Engineer: What is the target, and where does the binder sit?

Analyst: It is a GIY-YIG domain-containing protein from Flavobacteriaceae, possibly a single domain of it. The site centres on a helix near the end of the sequence, with the following tail and neighbouring strands. All structures and outcomes here are computed predictions about the interface, not measurements.

Engineer: The target sequence is: MNFTTYIIYSKTLNRYYVGSTENIDTRLLRHNNGNGSTYTKKANDWVLKWQRDFKTRLEAVSFELLIKRKKSRKYIEYLISTGIQE

The starting antibody Fv, numbered sequentially along each chain, is: VH: EVQLVQSGAEVKKPGASVKVSCKASGYISTDSDAHWVRQAPGQGLEWIGGIFSIIDEIKYRQKFQGRVTMTADTSTSTVYMELSSLRSEDTAVYYCARGLDDDSNPSRLLRKFVWGQGTLVTVSS VL: DVQVTQSPSSLSASVGDRVTITCRSSQSFRNGNGKYYLSWYLHKPGKAPQLLIYEVSNRASGVPDRFSGSGSGTDFTLTISSLQPEDFATYYCMQIYGLTYTFGQGTKVEIK

A model of the two together, with the target as the first chain:
């Protein structure tokens, strides 16, 4: 079982959102259907830009918090450039 | 203009370790990546690993995992690569490369690199 | 780790020839902006590797128009439309997968 830290982007808001989940596909659908968070329900055009899988929930949440504490768009954009597997 | 100056050639016995340094002699951003690449005689280029400063990550090619350590000293603009448990097949020229900061380039991982002059490491009994 | 294989390993050619080198990766990979991180380098003994092509098809600054790149998925091609005397060198493709940089084994282009 994998736990995932992820970054999504809304072109409408020109904003990134960082989270963690056990199921990225289901979570992305909830963000785009207004069933996500107070922040993400402001748009319906969220696109997955980056993810990293971990063996434990603690690791995924810790990395999510690390990214959030940076408060850095440059940091987020650098992570995105490291890629999504096909 | 930035130049990378590496430490001098080394001769080592099997089982020993080597530590190669790479000092930047001009301005280089603290966000610049650092990479080590080697070329054994008659062989192609082989990436060993890199320091990705913006995201505070270090990545090694799997075959070197456990034998290589890369470190950086930002106060001296110097990066290091240490390779342990040396074998004769580790005989190679070792190059450092550092990414140049280019705010206009959208490919942040495919920056132009400046390269060091290379360090010959010879492992022989 | 990703494996990257070039074909051919070497070739002999004359000035003016069209040269095609292929690169195949064991893993298709695009970044979060949809770009393949596949590059081509030129390397001569005693000199630093020179970036020719980045992101499959973009020529690096100062690289002549005779160099072009193409491809997608796992298969990529470097083409030199009319070989010049300074083009005799070893060519490498390089793929970035995650944070891992993988060079192909190289293609040596020699004068016939």
């Amino acid at each position: 079982m994998n736990f995932t830290t992820y970054i999504i982007y809304s072109k409408t808001l020109n904003r990134y959102y960082v989270g963690s989940t056990e199921n990225i596909d289901t979570r992305l659908l909830r963000h785009n259907n207004g069933n996500g968070s107070t922040y993400t329900k402001k748009a319906n055009d969220w696109v997955l830009k980056w993810q990293r899988d971990f063996k434990t929930r603690l690791e995924a949440v810790s990395f999510e918090l690390l990214i959030k504490r940076k408060k850095s768009r440059k940091y987020i954009e650098y992570l995105i450039s490291t890629g999504i597997q096909e | 203009e930035v130049q990378l100056v590496q430490s001098g050639a080394e001769v080592k016995k099997p089982g020993a370790s080597v530590k190669v340094s790479c000092k930047a002699s001009g301005y280089i951003s603290t966000d610049s990546d650092a990479h080590w690449v080697r070329q054994a005689p008659g062989q192609g280029l082989e990436w060993i690993g890199g320091i990705f400063s913006i995201i505070d990550e270090i990545k090694y090619r799997q075959k070197f995992q456990g034998r290589v350590t890369m470190t950086a000293d930002t106060s001296t603009s110097t990066v290091y690569m240490e390779l342990s448990s040396l074998r004769s097949e580790d005989t190679a020229v070792y190059y450092c490369a550092r990414g140049l900061d280019d705010d206009s380039n959208p490919s942040r991982l495919l920056r132009k690199f400046v390269w060091g002059q290379g360090t010959l490491v010879t492992v022989s009994s | 780790d990703v494996q990257v294989t070039q074909s051919p390993s070497s070739l002999s050619a004359s000035v003016g020839d069209r040269v095609t080198i292929t690169c195949r990766s064991s893993q298709s990979f695009r970044n979060g902006n949809g770009k393949y991180y596949l590059s081509w380098y030129l390397h001569k003994p005693g000199k630093a590797p020179q970036l020719l092509i980045y992101e499959v098809s973009n020529r690096a600054s100062g690289v002549p128009d005779r160099f072009s790149g193409s491809g997608s998925g796992t298969d990529f091609t470097l083409t030199i439309s009319s070989l010049q005397p300074e083009d005799f060198a070893t060519y490498y493709c390089m793929q970035i997968y995650g944070l891992t940089y993988t060079f192909g084994q190289g293609t040596k282009v020699e004068i016939k």

Does light-chain Gly32 to Trp impair binding?

Analyst: No; predicted binding is left about intact. In CDR-L1, the glycine backbone hydrogen-bonds to target Lys49 and Ile80. Tryptophan instead bonds backbone to backbone with target Gly83 and lies against Leu48 through Gln51 and Gly83 through Gln85. Heavy-chain Glu57 loses its salt bridge to target Arg52, so gains and losses may cancel. The start remains the parent, the design each new candidate builds on.

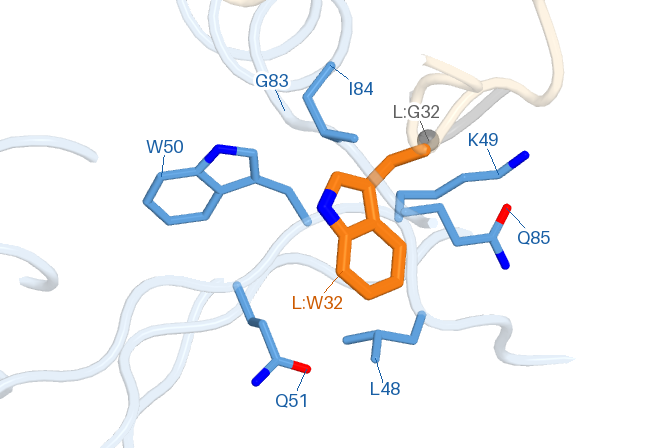
Light-chain Gly32 to Trp near target Lys49, Trp50 and Ile84, with the old side chain gray, the new one orange and target residues blue. In every panel, a dashed line is a polar contact in that particular model; the text goes by what most predictions agree on, which may be fewer bonds.

Engineer: What is your best estimate: does heavy-chain Ile55 to Tyr strengthen, weaken or preserve binding?

Analyst: Weakens, by this estimate. This CDR-H2 isoleucine rests against target Tyr75, Tyr78 and Leu79. A larger ring may fit that hydrophobic patch poorly, but the candidate cannot be placed reliably, so its contacts are unknown. The parent stays.

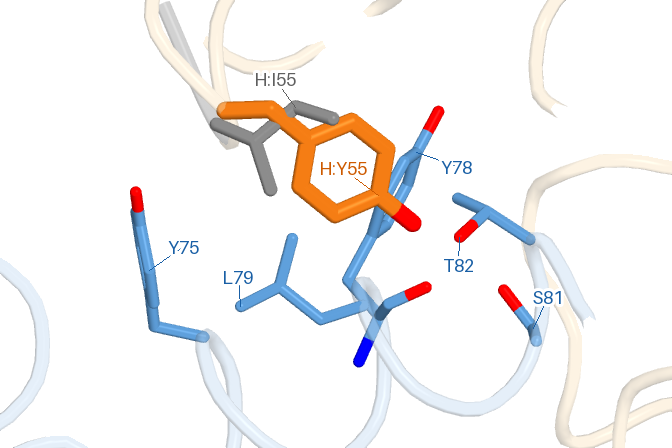
Heavy-chain Ile55 to Tyr, overlaid on the parent's pose, beside target Tyr75, Tyr78 and Leu79.

Engineer: Rate heavy-chain Ile54 to Leu with heavy-chain Arg111 to Glu: helps, hurts, or neutral?

Analyst: Helps, in the prediction. Leucine in CDR-H2 meets the same target residues as isoleucine: Lys74, Tyr75 and Tyr78. Position 111, in CDR-H3, has no lasting target contact with either charge, though neighbouring heavy-chain Leu110 now reaches target Ser81. Neither swap can be credited alone, and both carry forward.

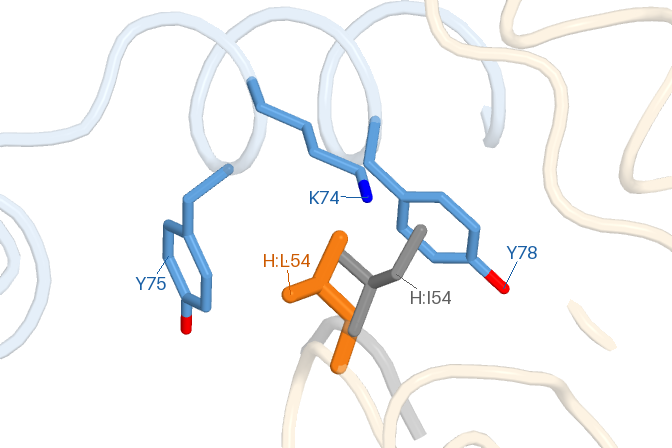
Heavy-chain Ile54 to Leu beside target Lys74, Tyr75 and Tyr78.

Engineer: Predict the direction in which heavy-chain Leu54 to Phe with light-chain Asn31 to Asp shifts affinity.

Analyst: Neither direction; predicted affinity is about unchanged. Phenylalanine keeps leucine's three partners. In CDR-L1, aspartate sits against target Ser81 as the similarly shaped asparagine does, although light-chain Gly32 loses its backbone bond to target Ile80. Neither swap is kept.

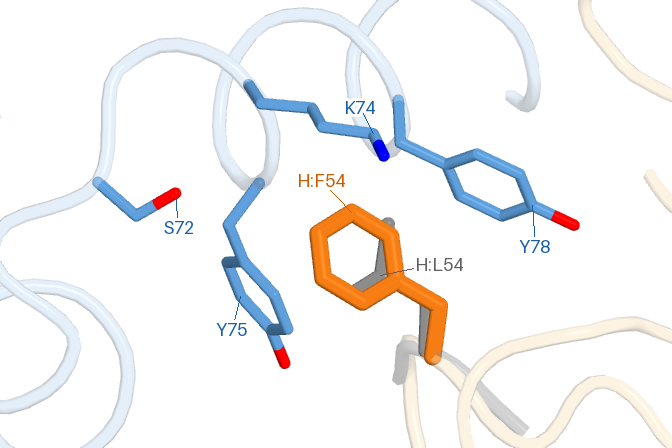
Heavy-chain Leu54 to Phe beside target Lys74, Tyr75 and Tyr78.

Engineer: Would heavy-chain Asp56 to Trp with light-chain Asn31 to Leu bind any differently from the parent?

Analyst: Yes, more weakly, as modelled. The swaps remove the charge that pairs with target Lys70 and the polar amide beside target Ser81. No dependable arrangement emerges for this candidate, and either swap could be responsible. Both are dropped.

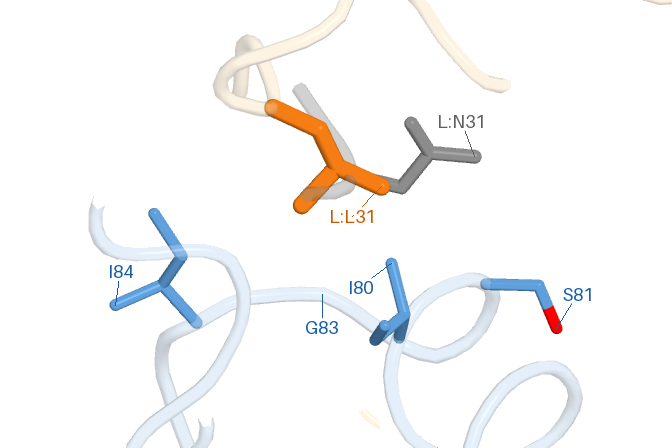
Light-chain Asn31 to Leu, overlaid on the parent's pose, near target Ile80, Ser81 and Gly83.

Engineer: Should I expect light-chain Asn33 to Phe to leave binding intact, or change it?

Analyst: Expect a change for the better. This CDR-L1 position trades a hydrogen bond to target Lys49 for packing against Glu77, Ile80 and Ser81 on the helix. Covering that surface with a ring plausibly outweighs a polar bond that water can replace. Light-chain Arg30 also gains a backbone bond to target Gln85, and light-chain Tyr97 meets target Ile84. This becomes the parent.

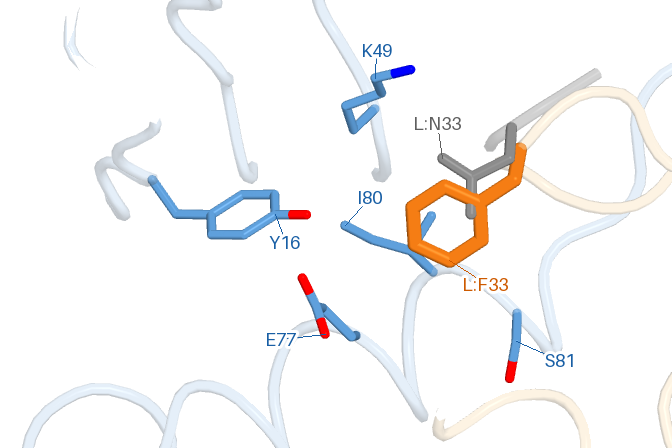
Light-chain Asn33 to Phe among target Lys49, Glu77, Ile80 and Ser81.

Engineer: Does light-chain Asn31 to Val impair binding?

Analyst: Yes, predicted binding is severely impaired. Asparagine lies against target Ser81, while the valine candidate has no trustworthy placement. Since aspartate is tolerated in its paired swap, this spot may prefer a compact polar side chain. Asparagine stays.

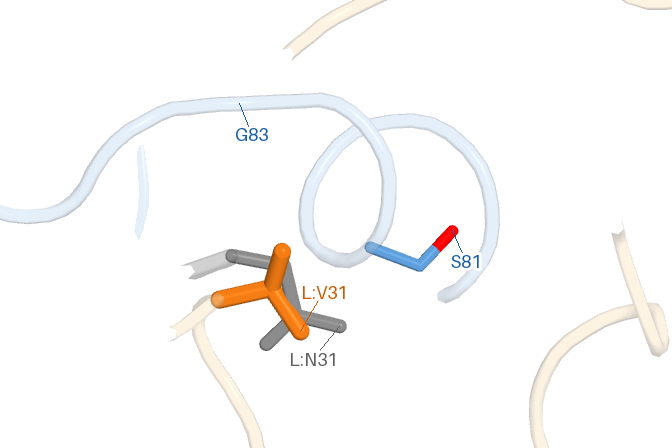
Light-chain Asn31 to Val near target Ser81 and Gly83.

Engineer: On the current parent, do you estimate that heavy-chain Ile55 to Tyr strengthens, weakens or preserves binding?

Analyst: Weakens greatly, by this estimate. Tyrosine keeps target Tyr78 and Leu79, gives up Tyr75, and adds hydrogen bonds to Trp50, Arg52 and Thr82. Light-chain Asn31 gains a bond to target Ser81, but heavy-chain Asp31 loses its salt bridge to target Lys74. Accommodating the ring may disturb the existing fit more than the new bonds repay. Isoleucine stays.

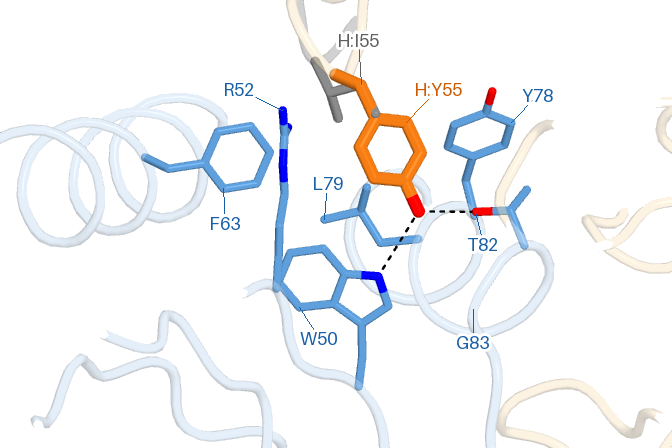
Heavy-chain Ile55 to Tyr, with the parent overlaid on the new pose, near target Trp50, Arg52, Tyr78 and Thr82.

Engineer: Rate light-chain Phe29 to Glu: helps, hurts, or neutral?

Analyst: Hurts, according to the prediction. Both side chains reach from CDR-L1 to target Ile84, but a carboxylate is probably a poorer partner than an aromatic ring for that hydrophobic residue. The parent stands.

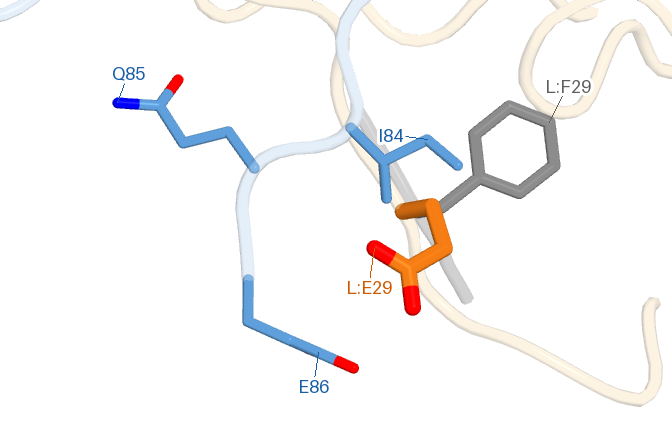
Light-chain Phe29 to Glu beside target Ile84, Gln85 and Glu86.

Engineer: Which way does light-chain Asn31 to Tyr with light-chain Leu99 to Ser shift affinity?

Analyst: Downward; predicted affinity drops sharply. In the parent, the asparagine touches target Ser81 and the CDR-L3 leucine touches target Thr82. The candidate's position is too uncertain to read contacts from. Crowding at the first spot or lost hydrophobic cover at the second could contribute. Neither swap is kept.

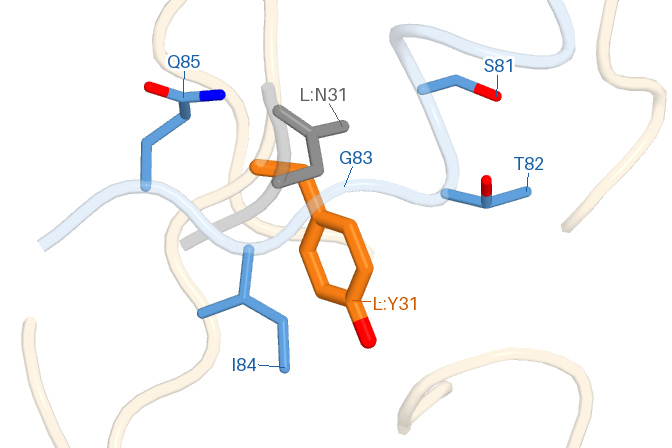
Light-chain Asn31 to Tyr near target Ser81 through Gln85.

Engineer: Would light-chain Tyr37 to Leu bind any differently from the parent?

Analyst: Yes, far more strongly, as modelled. The CDR-L1 tyrosine presses on target Ser81 and hydrogen-bonds to its backbone. Leucine only grazes that serine, and light-chain Asn31 now bonds to its backbone instead. Removing the ring may let the loop settle better, though the contacts alone don't explain so large a gain. This is the new parent.

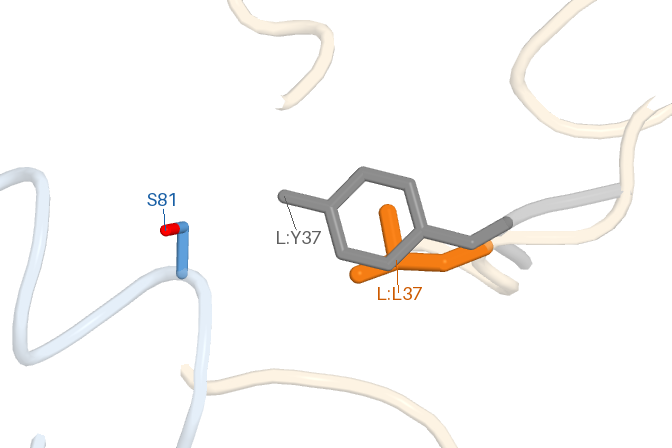
Light-chain Tyr37 to Leu beside target Ser81.

Engineer: Should I expect heavy-chain Asp101 to Asn with light-chain Leu37 to Glu to leave binding intact, or change it?

Analyst: Expect a change for the worse. The CDR-H3 aspartate forms a salt bridge with target Lys74, whereas neutral asparagine finds no consistent partner. Glutamate, like leucine, only brushes target Ser81, and light-chain Asn31 loses its bond there. Heavy-chain Pro106 and Arg108 gain helix contacts, apparently without compensating. The two effects cannot be separated, and the parent stays.

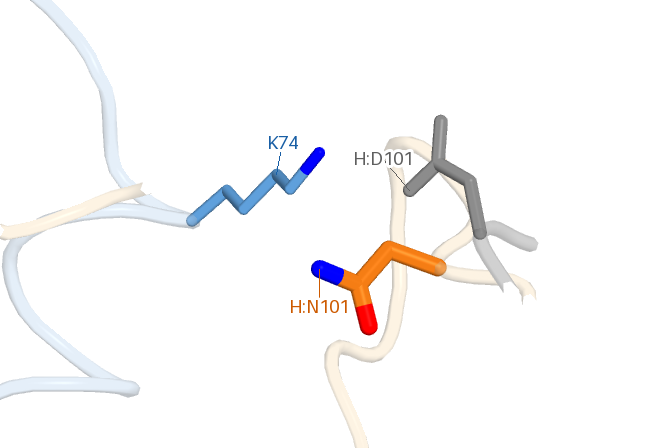
Heavy-chain Asp101 to Asn near target Lys74.

Engineer: Does heavy-chain Arg108 to His impair binding?

Analyst: No; computed binding is essentially intact. In this parent, neither residue at that CDR-H3 position holds a lasting target contact, which may explain the indifference. Heavy-chain Pro106 picks up target Tyr78, while light-chain Phe29 lets go of target Ile84. Arginine is retained.

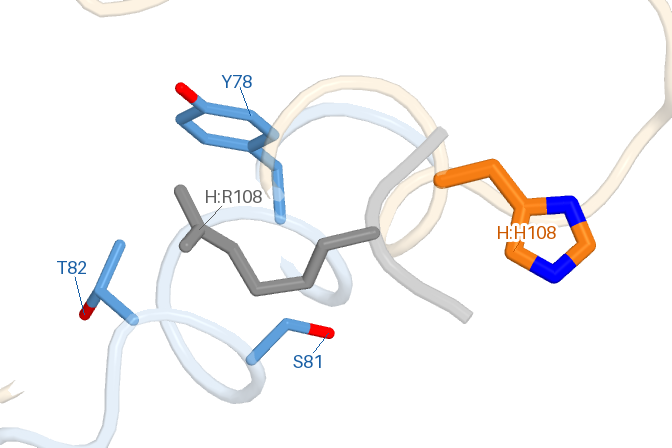
Heavy-chain Arg108 to His near target Tyr78, Ser81 and Thr82.

Engineer: Could you estimate whether light-chain Gly32 to Ser strengthens, weakens or preserves binding?

Analyst: Weakens greatly, by this estimate. Serine keeps the backbone bond to target Ile80 and adds one to Gly83, but loses Lys49. Light-chain Phe29 leaves target Gly83, and the bridge from heavy-chain Asp31 to target Lys74 breaks. Tryptophan is tolerated here and also loses the Lys49 bond, so neither size nor that bond explains the drop; a wider shift in the interface might. Glycine stays.

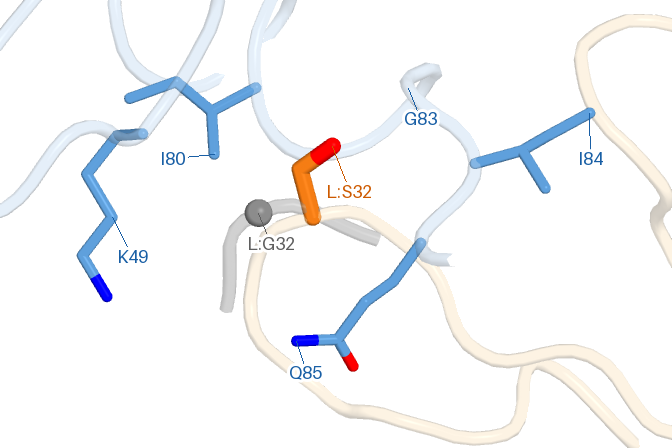
Light-chain Gly32 to Ser near target Lys49, Ile80 and Gly83.

Engineer: Rate heavy-chain Asp56 to Tyr: helps, hurts, or neutral?

Analyst: Hurts, as predicted. In this parent the CDR-H2 aspartate has no regular partner. Tyrosine hydrogen-bonds to target Lys70 and lies against it and Tyr75. However, heavy-chain Asp31 loses target Lys74, and heavy-chain Asp33 loses its packing against target Tyr78. Those central contacts may matter more than new ones at the edge. The swap is dropped.

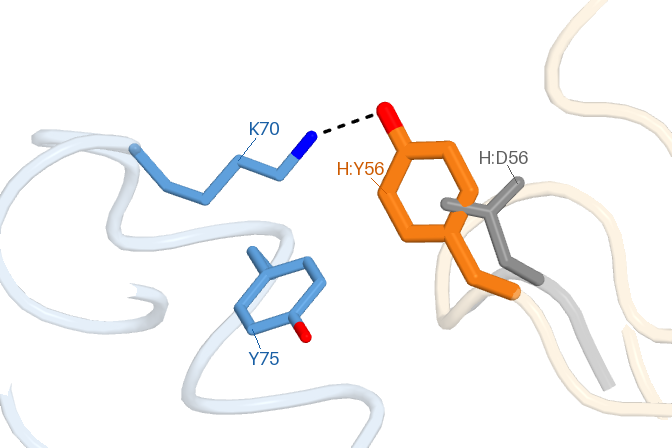
Heavy-chain Asp56 to Tyr beside target Lys70 and Tyr75.

Engineer: Which design comes out best overall?

Analyst: The one carrying heavy-chain Ile54 to Leu and Arg111 to Glu, plus light-chain Asn33 to Phe and Tyr37 to Leu. Its predicted binding is far better than the start's, with moderate confidence in the interface.

Its sequence is: VH: EVQLVQSGAEVKKPGASVKVSCKASGYISTDSDAHWVRQAPGQGLEWIGGIFSLIDEIKYRQKFQGRVTMTADTSTSTVYMELSSLRSEDTAVYYCARGLDDDSNPSRLLEKFVWGQGTLVTVSS VL: DVQVTQSPSSLSASVGDRVTITCRSSQSFRNGFGKYLLSWYLHKPGKAPQLLIYEVSNRASGVPDRFSGSGSGTDFTLTISSLQPEDFATYYCMQIYGLTYTFGQGTKVEIK

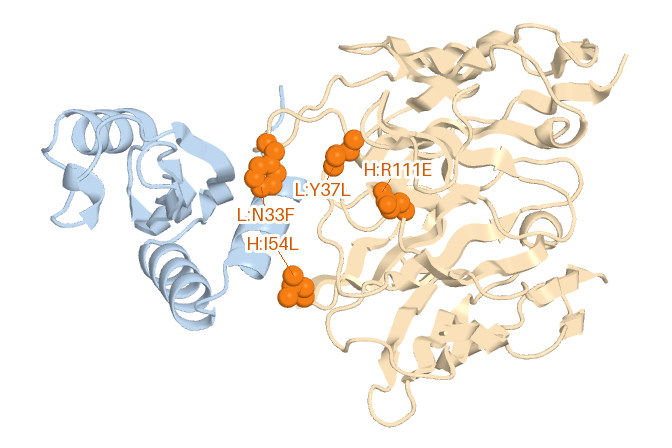
The whole final complex, with the target pale blue, the binder pale orange and side chains that differ from the start as orange spheres.

Engineer: What does this target want from a binder?

Analyst: The predictions favor hydrophobic cover on the helix, flanked by charge pairs. Heavy-chain Leu54 and Ile55 cover the patch around target Tyr75 and Tyr78, and heavy-chain Asp33 hydrogen-bonds to the latter. Heavy-chain Asp31 and Asp101 pair with target Lys74, and heavy-chain Glu57 with target Arg52.

On the light chain, they favor rings at 29 and 33 against target Ile84 and Ile80, a compact polar residue at 31, glycine at 32, and leucine over tyrosine at 37. Light-chain Ser28 and Arg30 hold target Glu86, and light-chain Leu99 covers target Thr82.

They disfavor tyrosine at heavy-chain 55 or 56, and glutamate at 29, valine at 31 or serine at 32 on the light chain. Be wary of added contacts that cost a salt bridge to target Lys74: every candidate seen to lose one is predicted to bind more weakly.